# A minibinder against the loop and helix surface of a putative acyltransferase

The surface this binder covers, on a putative acyltransferase from the Terrabacteria group, centres on a short loop bearing a proline and a phenylalanine. Beside the loop runs a strand with further aromatic side chains. The ends of two helices flank this greasy patch, offering polar backbone groups and charged side chains. The binder is a helical miniprotein of 68 residues.

Target sequence: MMIRPARVEDIPKMCNLMFQLTQHEISHRDMENRLNFVNESPFDFLYVCEEKSNIVGVLGFRIRENIEEVSKYGEISVIVVDLENRGKGIGRYLMNYAEQLAKEHGCVGTWLVSGFGREEEAHKFYKQLGYEITGYRFVKRN

Starting binder sequence: MTDAERREELLRLLDRMEAVVRAAGAAGPDMRRFLEFIRSPANSPRALEELLRKFGKRFPESKPLLLQ

This is the structural model for those sequences.
């Protein structure tokens, strides 16, 4: 089991995993455009977790520079484990990778936003990894 | 090879990549910001390896140097 940068060949499975995460379809073409954007960006990263040539997870990571002080955080922008592969520690593996990646880029920490739905389970999972709830995300759609 | 030696090797490669981009007339403010980020002393050799690949994709004139 290994985590590596996403490749063009991963697109069909990544689209499937994004659907599992969001319940919204993303086309192969749109996913390819996102991969190309990521590959040209020093601040945006996309990884897959591979087990025996199967893609079983996706990790999106962003480096967020602060304006108010000279520091940066690693944001886990996407984390999803394939439904058929849950309960195997893949989520923890992806989180550990993101935290190490943040350290390798000199980030002062790692953060994420957890959506509603499975709050009890998700909160327990992140709290066991040492995360704290520090605020709320407010959204206004146009 | 130590992390410090590997980092130095990668930074020398980046210097050559920058020179190629400048010689091709493709330099600009976007490249300067990219270089400032890559050259941060906080980046490990592993981070630099990934960032150099991204640099080569962003500034394709330099990409052949990654294949040497």
């Amino acid at each position: 089991m290994m985590i590596r940068p996403a490749r063009v060949e991963d697109i069909p499975k990544m689209c499937n995993l994004m659907f599992q995460l969001t319940q919204h379809e993303i086309s192969h073409r749109d996913m390819e455009n996102r991969l190309n954007f990521v590959n040209e960006s020093p601040f945006d990263f996309l990884y897959v977790c591979e087990e025996k040539s199967n893609i079983v997870g996706v990790l999106g990571f962003r480096i967020r520079e602060n304006i108010e002080e000279v520091s940066k955080y690693g944001e886990i922008s996407v984390i999803v484990v394939d439904l058929e592969n849950r309960g195997k520690g893949i989520g923890r593996y992806l989180m550990n990778y993101a935290e190490q990646l943040a350290k390798e880029h000199g980030c002062v920490g790692t953060w994420l936003v957890s959506g509603f739905g499975r709050e009890e389970e998700a909160h327990k999972f992140y709290k066991q990894l040492g995360y704290e709830i520090t605020g709320y995300r407010f959204v206004k759609r146009n | 090879m130590t992390d410090a030696e590997r980092r130095e090797e990668l930074l020398r490669l980046l210097d050559r990549m920058e020179a190629v981009v400048r010689a091709a007339g493709a330099a600009g403010p976007d490249m300067r910001r990219f270089l400032e980020f890559i050259r941060s002393p906080a980046n490990s050799p592993r981070a630099l390896e990934e960032l150099l690949r991204k640099f080569g994709k962003r500034f394709p004139e330099s990409k052949p140097l990654l294949l040497q």

Binder helix 2 lies over target P42 and F43. The loop that follows passes target E104 and H105, and helix 3 runs from there across target F45 and Y47 to target N39 and E40. All structures and binding effects here are computed rather than measured, and may be mistaken.

Each mutant is made from, and compared with, the best design so far, called the parent. Swaps are always in the binder, and residues belong to the binder unless marked as the target's.

## The central patch and its neighbours

F37I is predicted to be advantageous. In helix 2, the ring of F37 rests against target P42, F43 and I63, whereas isoleucine reaches only target P42 and F43. A lost contact does not explain a gain, though the compact, branched side chain may sit more comfortably on the same nonpolar surface. This mutant becomes the parent.

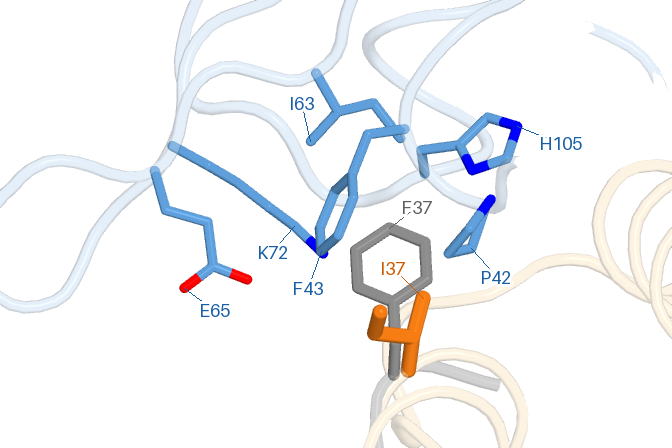
F37I beside target P42, F43 and I63, with the old side chain in gray, the new one in orange and target residues in blue. Here and below, any dashes link polar atoms that lie close in one sampled model; the description keeps to bonds found in a majority of the models.

R46N+K54G is predicted to destabilize the complex severely. In the parent, R46 forms a salt bridge with target E104, while K54 lies against target N39 and F45 and hydrogen-bonds to the backbone of target V38, S41 and D44. Lysine suits such a site because its long stem can deliver a charged amine to a cluster of carbonyl oxygens. Glycine has no side chain to do this, and asparagine cannot form a salt bridge. The mutant cannot be placed reliably on the target, and either loss could be responsible.

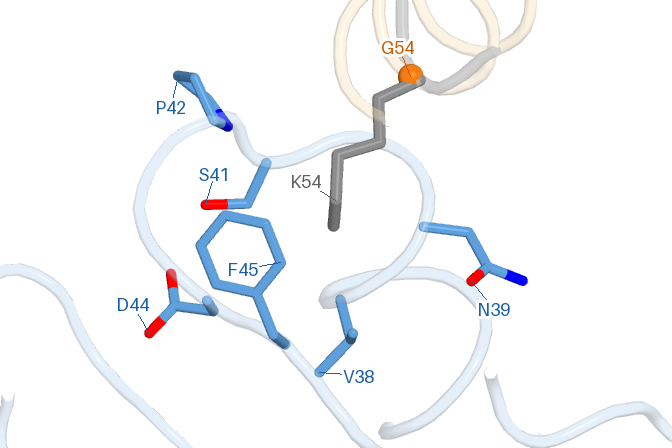
K54G, laid onto the parent's pose, near target V38, N39, S41, D44 and F45.

F34I+L51F is expected to hurt badly. F34 and L51 meet target P42 from different helices, and L51 also touches target H105. Both positions stay hydrophobic, but one shrinks as the other grows, and no dependable binding arrangement emerges. Shape, as well as hydrophobicity, seems to matter around this proline. The parent is kept.

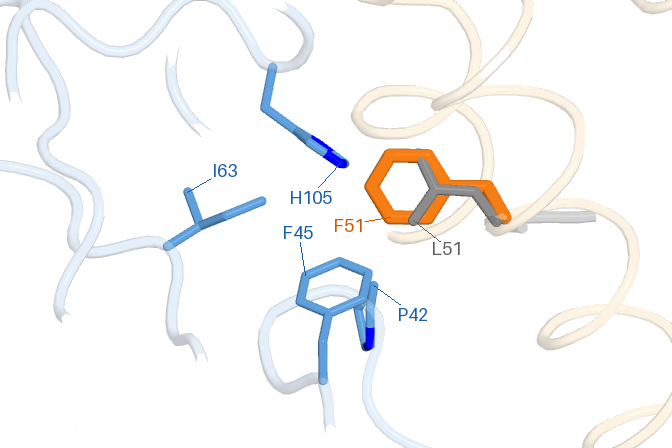
L51F among target P42, F45, I63 and H105.

On its own, F34I is predicted to be damaging. The flat face of phenylalanine is a good partner for a proline ring, and the shorter isoleucine loses target P42 without finding another lasting contact. A new hydrogen bond from R46 to target Y97 does not make up the difference. The penalty is smaller than that of F34I+L51F, which suggests that L51F adds harm of its own in that pair.

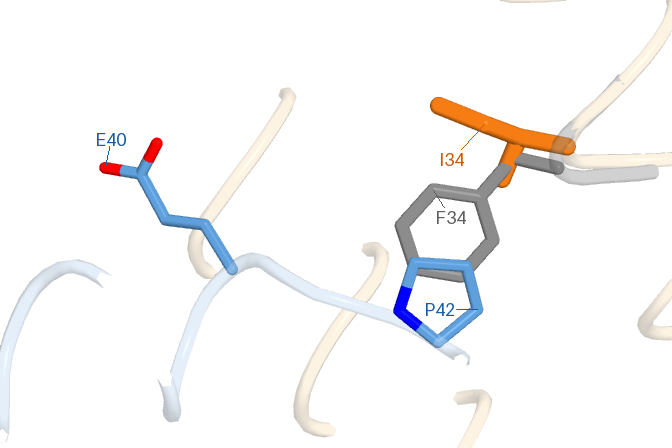
F34I next to target E40 and P42.

R58N, on helix 3, is expected to hurt. Arginine lies along target E40. Asparagine stays in touch with that residue and adds a hydrogen bond to its backbone, while S44 gains one to target E104. These contacts do not account for the decline. One possibility is that the long, positive arginine better complements the acidic surface, even without a salt bridge. R58 stays.

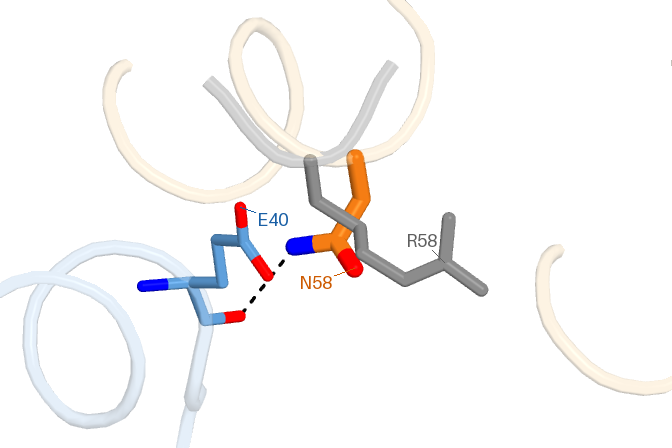
R58N alongside target E40.

The pair R33W+A47H is predicted to destabilize the complex. R33 makes a salt bridge with target E65, which tryptophan cannot reproduce. A47 fits its methyl group against target E104 and H105, where a histidine ring may lack room. The mutant's position on the target is uncertain, so both explanations remain inferences, and neither swap is kept.

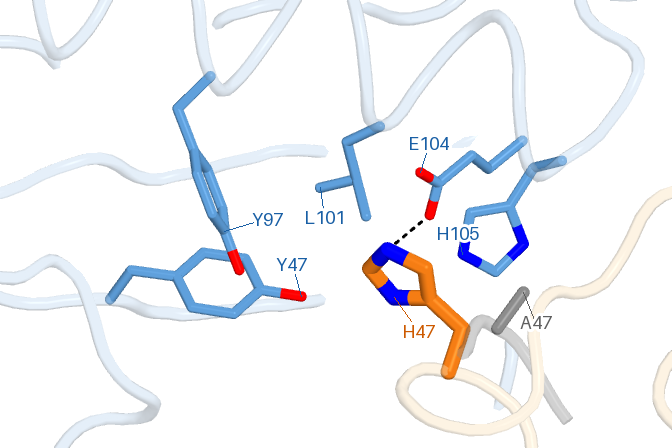
A47H with target Y47, L101, E104 and H105.

F34K is predicted to be highly damaging. It replaces the ring resting on target P42 with a flexible chain ending in an amine, and the model no longer settles on a bound arrangement. Like isoleucine, lysine lacks a flat group to lay against the proline, which may be part of the reason. The parent retains F34.

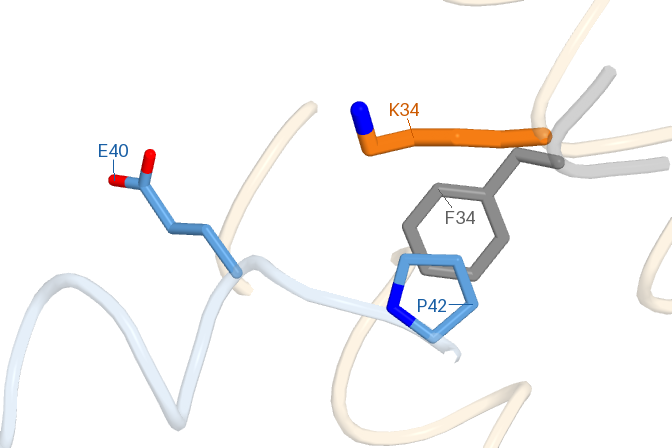
F34K near target E40 and P42.

S44M+L51P+K54I+R58K is expected to hurt greatly. The parent uses S44 for a backbone hydrogen bond with target E104, L51 to cover target P42 and H105, K54 to engage the backbone around the target's central loop, and R58 to meet target E40. Proline tends to break a helix, and an isoleucine side chain cannot donate lysine's hydrogen bonds. Both are plausible causes, but with simultaneous swaps and no trustworthy model of the complex, the blame cannot be divided. The mutant is set aside.

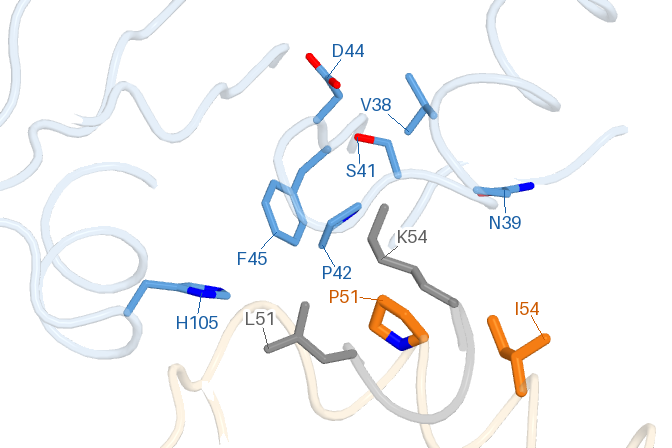
K54I and L51P, laid onto the parent's pose, with target V38, S41, P42, D44, F45 and H105.

R33Q+I37M+E50W+K57L is predicted to destabilize the complex strongly. In the parent, E50 lies across target F45 and Y47 and hydrogen-bonds to the tyrosine, a role that bulky tryptophan may be unable to fill. The other swaps remove the charge that pairs with target E65, reshape the contact with target P42 and F43, and put a nonpolar residue where K57 meets target N39. Where the new side chains would sit is unresolved, so none can be singled out. The parent still carries only F37I.

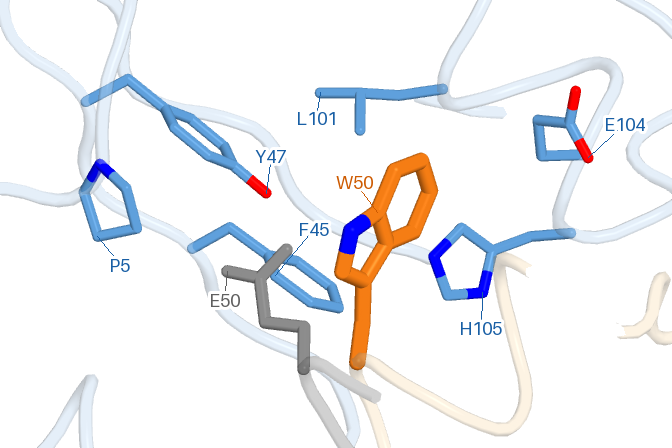
E50W with target P5, F45, Y47 and H105.

## The binder loop and the rim of the site

A42E+K57N is predicted to stabilize the complex. In the binder loop, A42 only grazes target K103 through G106, whereas glutamate rests on target G106 and forms a salt bridge with target K72. At the other edge of the site, K57 leans on target N39, and asparagine replaces that contact with a hydrogen bond to the same residue's backbone. Either new polar interaction could supply the benefit. Both swaps pass into the parent.

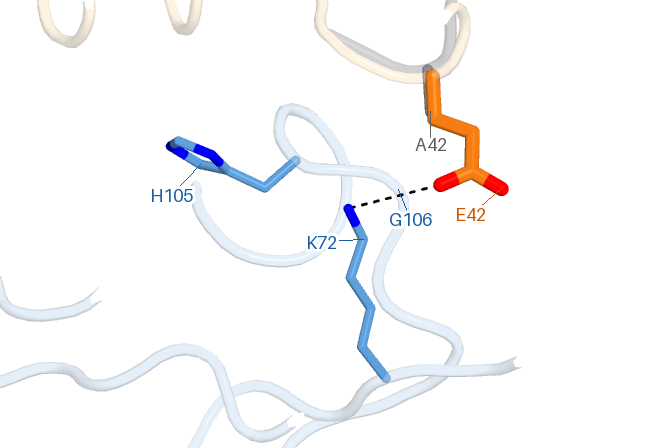
A42E beside target K72, H105 and G106.

E42Q is predicted to be tolerated, with essentially no change. Glutamine is nearly the same shape as glutamate but is uncharged, so it keeps the contact with target G106 and gives up the salt bridge to target K72. The bridge therefore seems to be worth little, as is common for ion pairs that compete with water. The parent keeps E42.

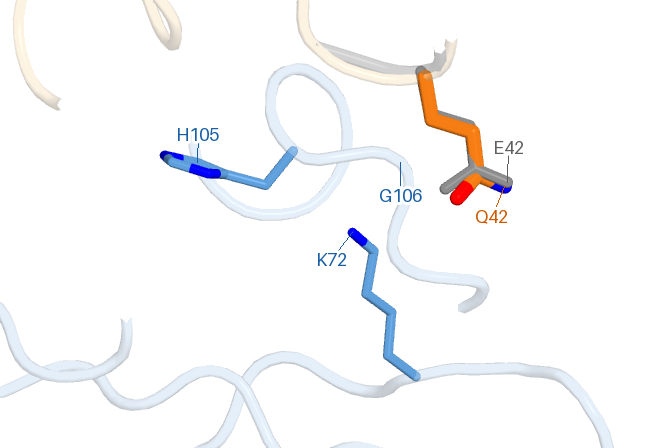
E42Q with target K72, H105 and G106.

N57S+R58Y is predicted to be very damaging. The shorter serine loses the hydrogen bond to the backbone of target N39 and hardly reaches the surface. Tyrosine still lies against target E40 but lacks arginine's charge, and a hydrogen bond gained between S44 and target E104 does not rescue the mutant. The result agrees with R58N in suggesting a preference for arginine at position 58, although the swap at 57 may contribute too. Neither is adopted.

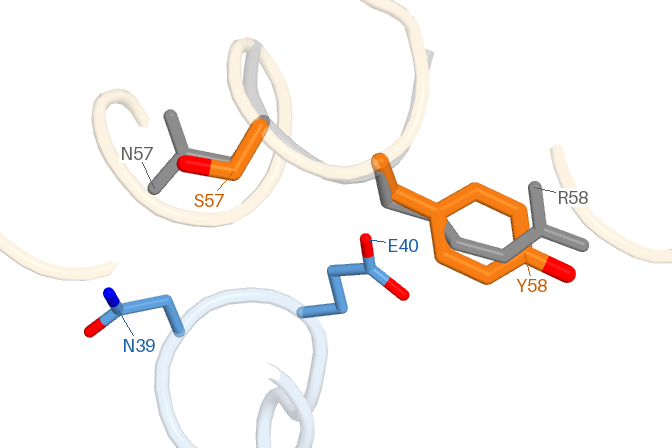
N57S and R58Y facing target N39 and E40.

N43V+L48M is expected to help. Position 43 only brushes target E104 and H105, whether it holds asparagine or valine, and position 48 makes no persistent target contact before or after. The visible difference lies elsewhere, in L51, which now also reaches target F45. The swaps may adjust how the loop and helix 3 sit, but their own contacts do not explain the gain. This mutant becomes the parent.

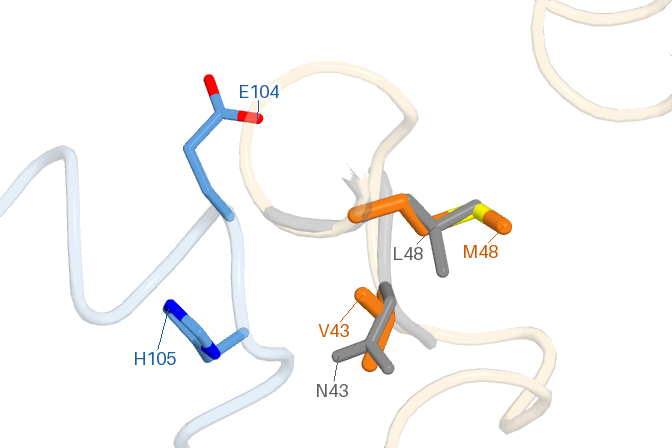
N43V and L48M, with target E104 and H105.

E42A, which restores the starting residue, is predicted to be neutral. The salt bridge to target K72 disappears, and the contact with target G106 becomes a hydrogen bond between the two backbones. Together with E42Q, this argues that position 42 needs no charge. It also suggests, indirectly, that K57N supplies the benefit of A42E+K57N. The parent is unchanged.

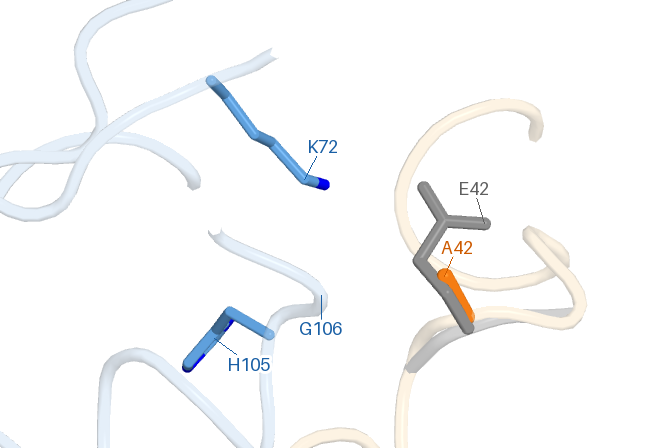
E42A near target K72, H105 and G106.

## Helix 2 and the adjoining loop

I37R+L51F is predicted to destabilize the complex by a wide margin. Arginine keeps the contacts of I37 with target P42 and F43 and extends to target I63 and K72, bringing its positive charge close to that of the lysine. F51 touches target P42, F45 and H105, just as leucine does. Elsewhere, R33 trades its salt bridge with target E65 for contact with target F43, A47 loses target E104, and F34 gains target E40. Charge repulsion and crowding by the larger ring are both plausible causes, and the mutant is dropped. Touching more of the target does not guarantee a better fit.

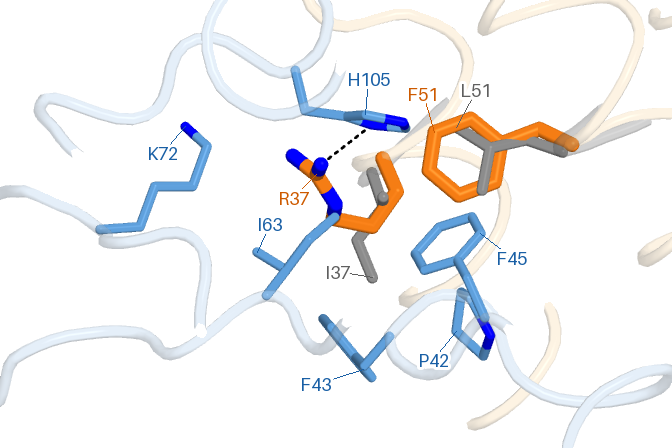
I37R and L51F among target P42, F43, F45, I63, K72 and H105.

R32E+S40D+E42A+S44A is predicted to be advantageous. S40 has no regular partner on the target, but D40 forms a salt bridge with target K72, taking over from position 42, where alanine now only skims target K103 through G106. A44 keeps the contact and backbone hydrogen bond that serine makes with target E104, since a bond between backbones needs no hydroxyl. Position 32 stays off the interface, and V43 settles against target H105. The gain may come from a better seated loop or from the shift in charge, and it cannot be assigned to one swap. All four enter the parent.

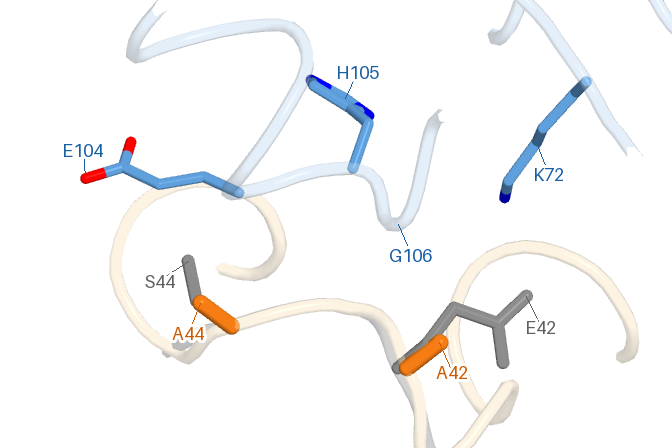
E42A and S44A with target K72, E104, H105 and G106.

V43S+A44I is expected to hurt severely. In the parent, V43 presses on target H105 and A44 holds the loop against the backbone of target E104. Serine offers less nonpolar surface than valine, and branched isoleucine may be too bulky where the backbones approach so closely. No reliable bound structure is available to separate these ideas. V43 and A44 stay.

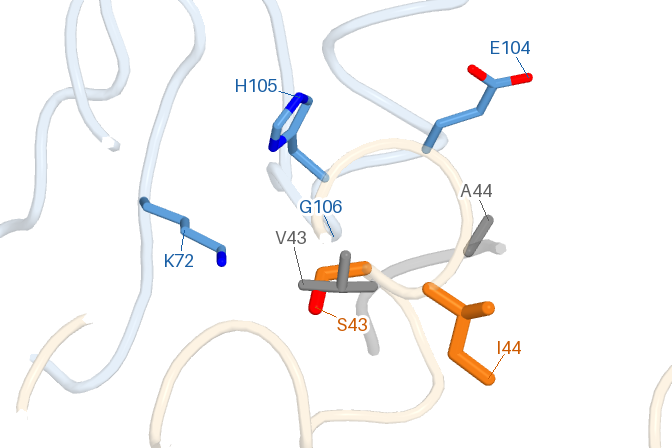
V43S and A44I, laid onto the parent's pose, near target E104, H105 and G106.

F34R is predicted to be tolerated, leaving the design about level with its parent. Arginine preserves the contact with target P42 and adds a hydrogen bond to the backbone of target E40. K54 also gains contact with target E40, while D40 loses its salt bridge to target K72, so gains and losses may cancel. The contrast with F34K is instructive. Both side chains are positive, but arginine ends in a flat guanidinium group that may stand in for the aromatic ring. With no net advantage, the swap is not carried forward.

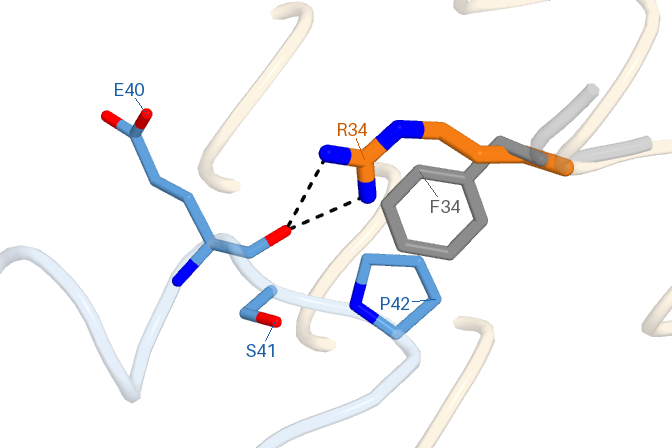
F34R beside target E40, S41 and P42.

## The whole interface

The best design is the parent established by R32E+S40D+E42A+S44A. Relative to the start it carries R32E+F37I+S40D+N43V+S44A+L48M+K57N, with position 42 back at alanine. Together these swaps are predicted to stabilize the complex greatly, and the interface is modelled with confidence.

Final binder sequence: MTDAERREELLRLLDRMEAVVRAAGAAGPDMERFLEIIRDPAVAPRAMEELLRKFGNRFPESKPLLLQ

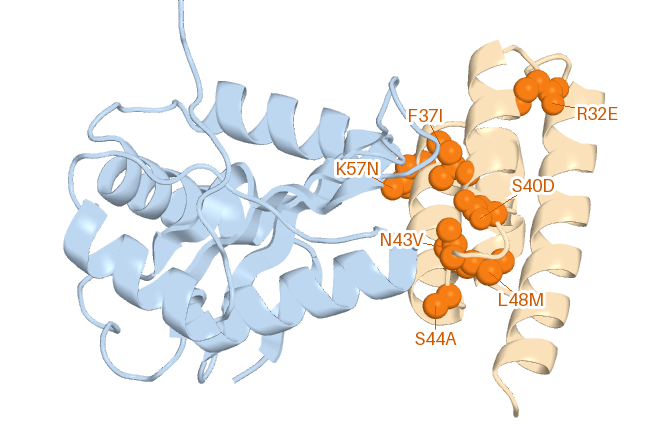
The whole final complex, with the target in pale blue, the binder in pale orange and side chains that differ from the start as orange spheres.

At the centre of the site, the predictions favor closely fitted side chains around target P42, F43 and F45. That means a flat group at binder position 34, either phenylalanine or arginine, with isoleucine at 37 and leucine at 51. Toward target E104 and H105, they favor small residues at 44 and 47 and valine at 43, although these preferences rest on combined swaps.

Around this centre, the favored design is polar. K54 and N57 hydrogen-bond to the target's backbone, R58 lies beside target E40, and E50 hydrogen-bonds to target Y47. R33, D40 and R46 pair with target E65, K72 and E104, respectively. Of these binder residues, only R58 is tested by a single swap. Position 42 is permissive, accepting glutamate, glutamine or alanine.

The predictions disfavor isoleucine or lysine at 34, asparagine at 58 and, probably, phenylalanine at 51. The combined mutants also caution against a positive charge at 37 next to target K72, bulk at 44, 47 or 50, proline within helix 3, and the loss of the lysine at 54.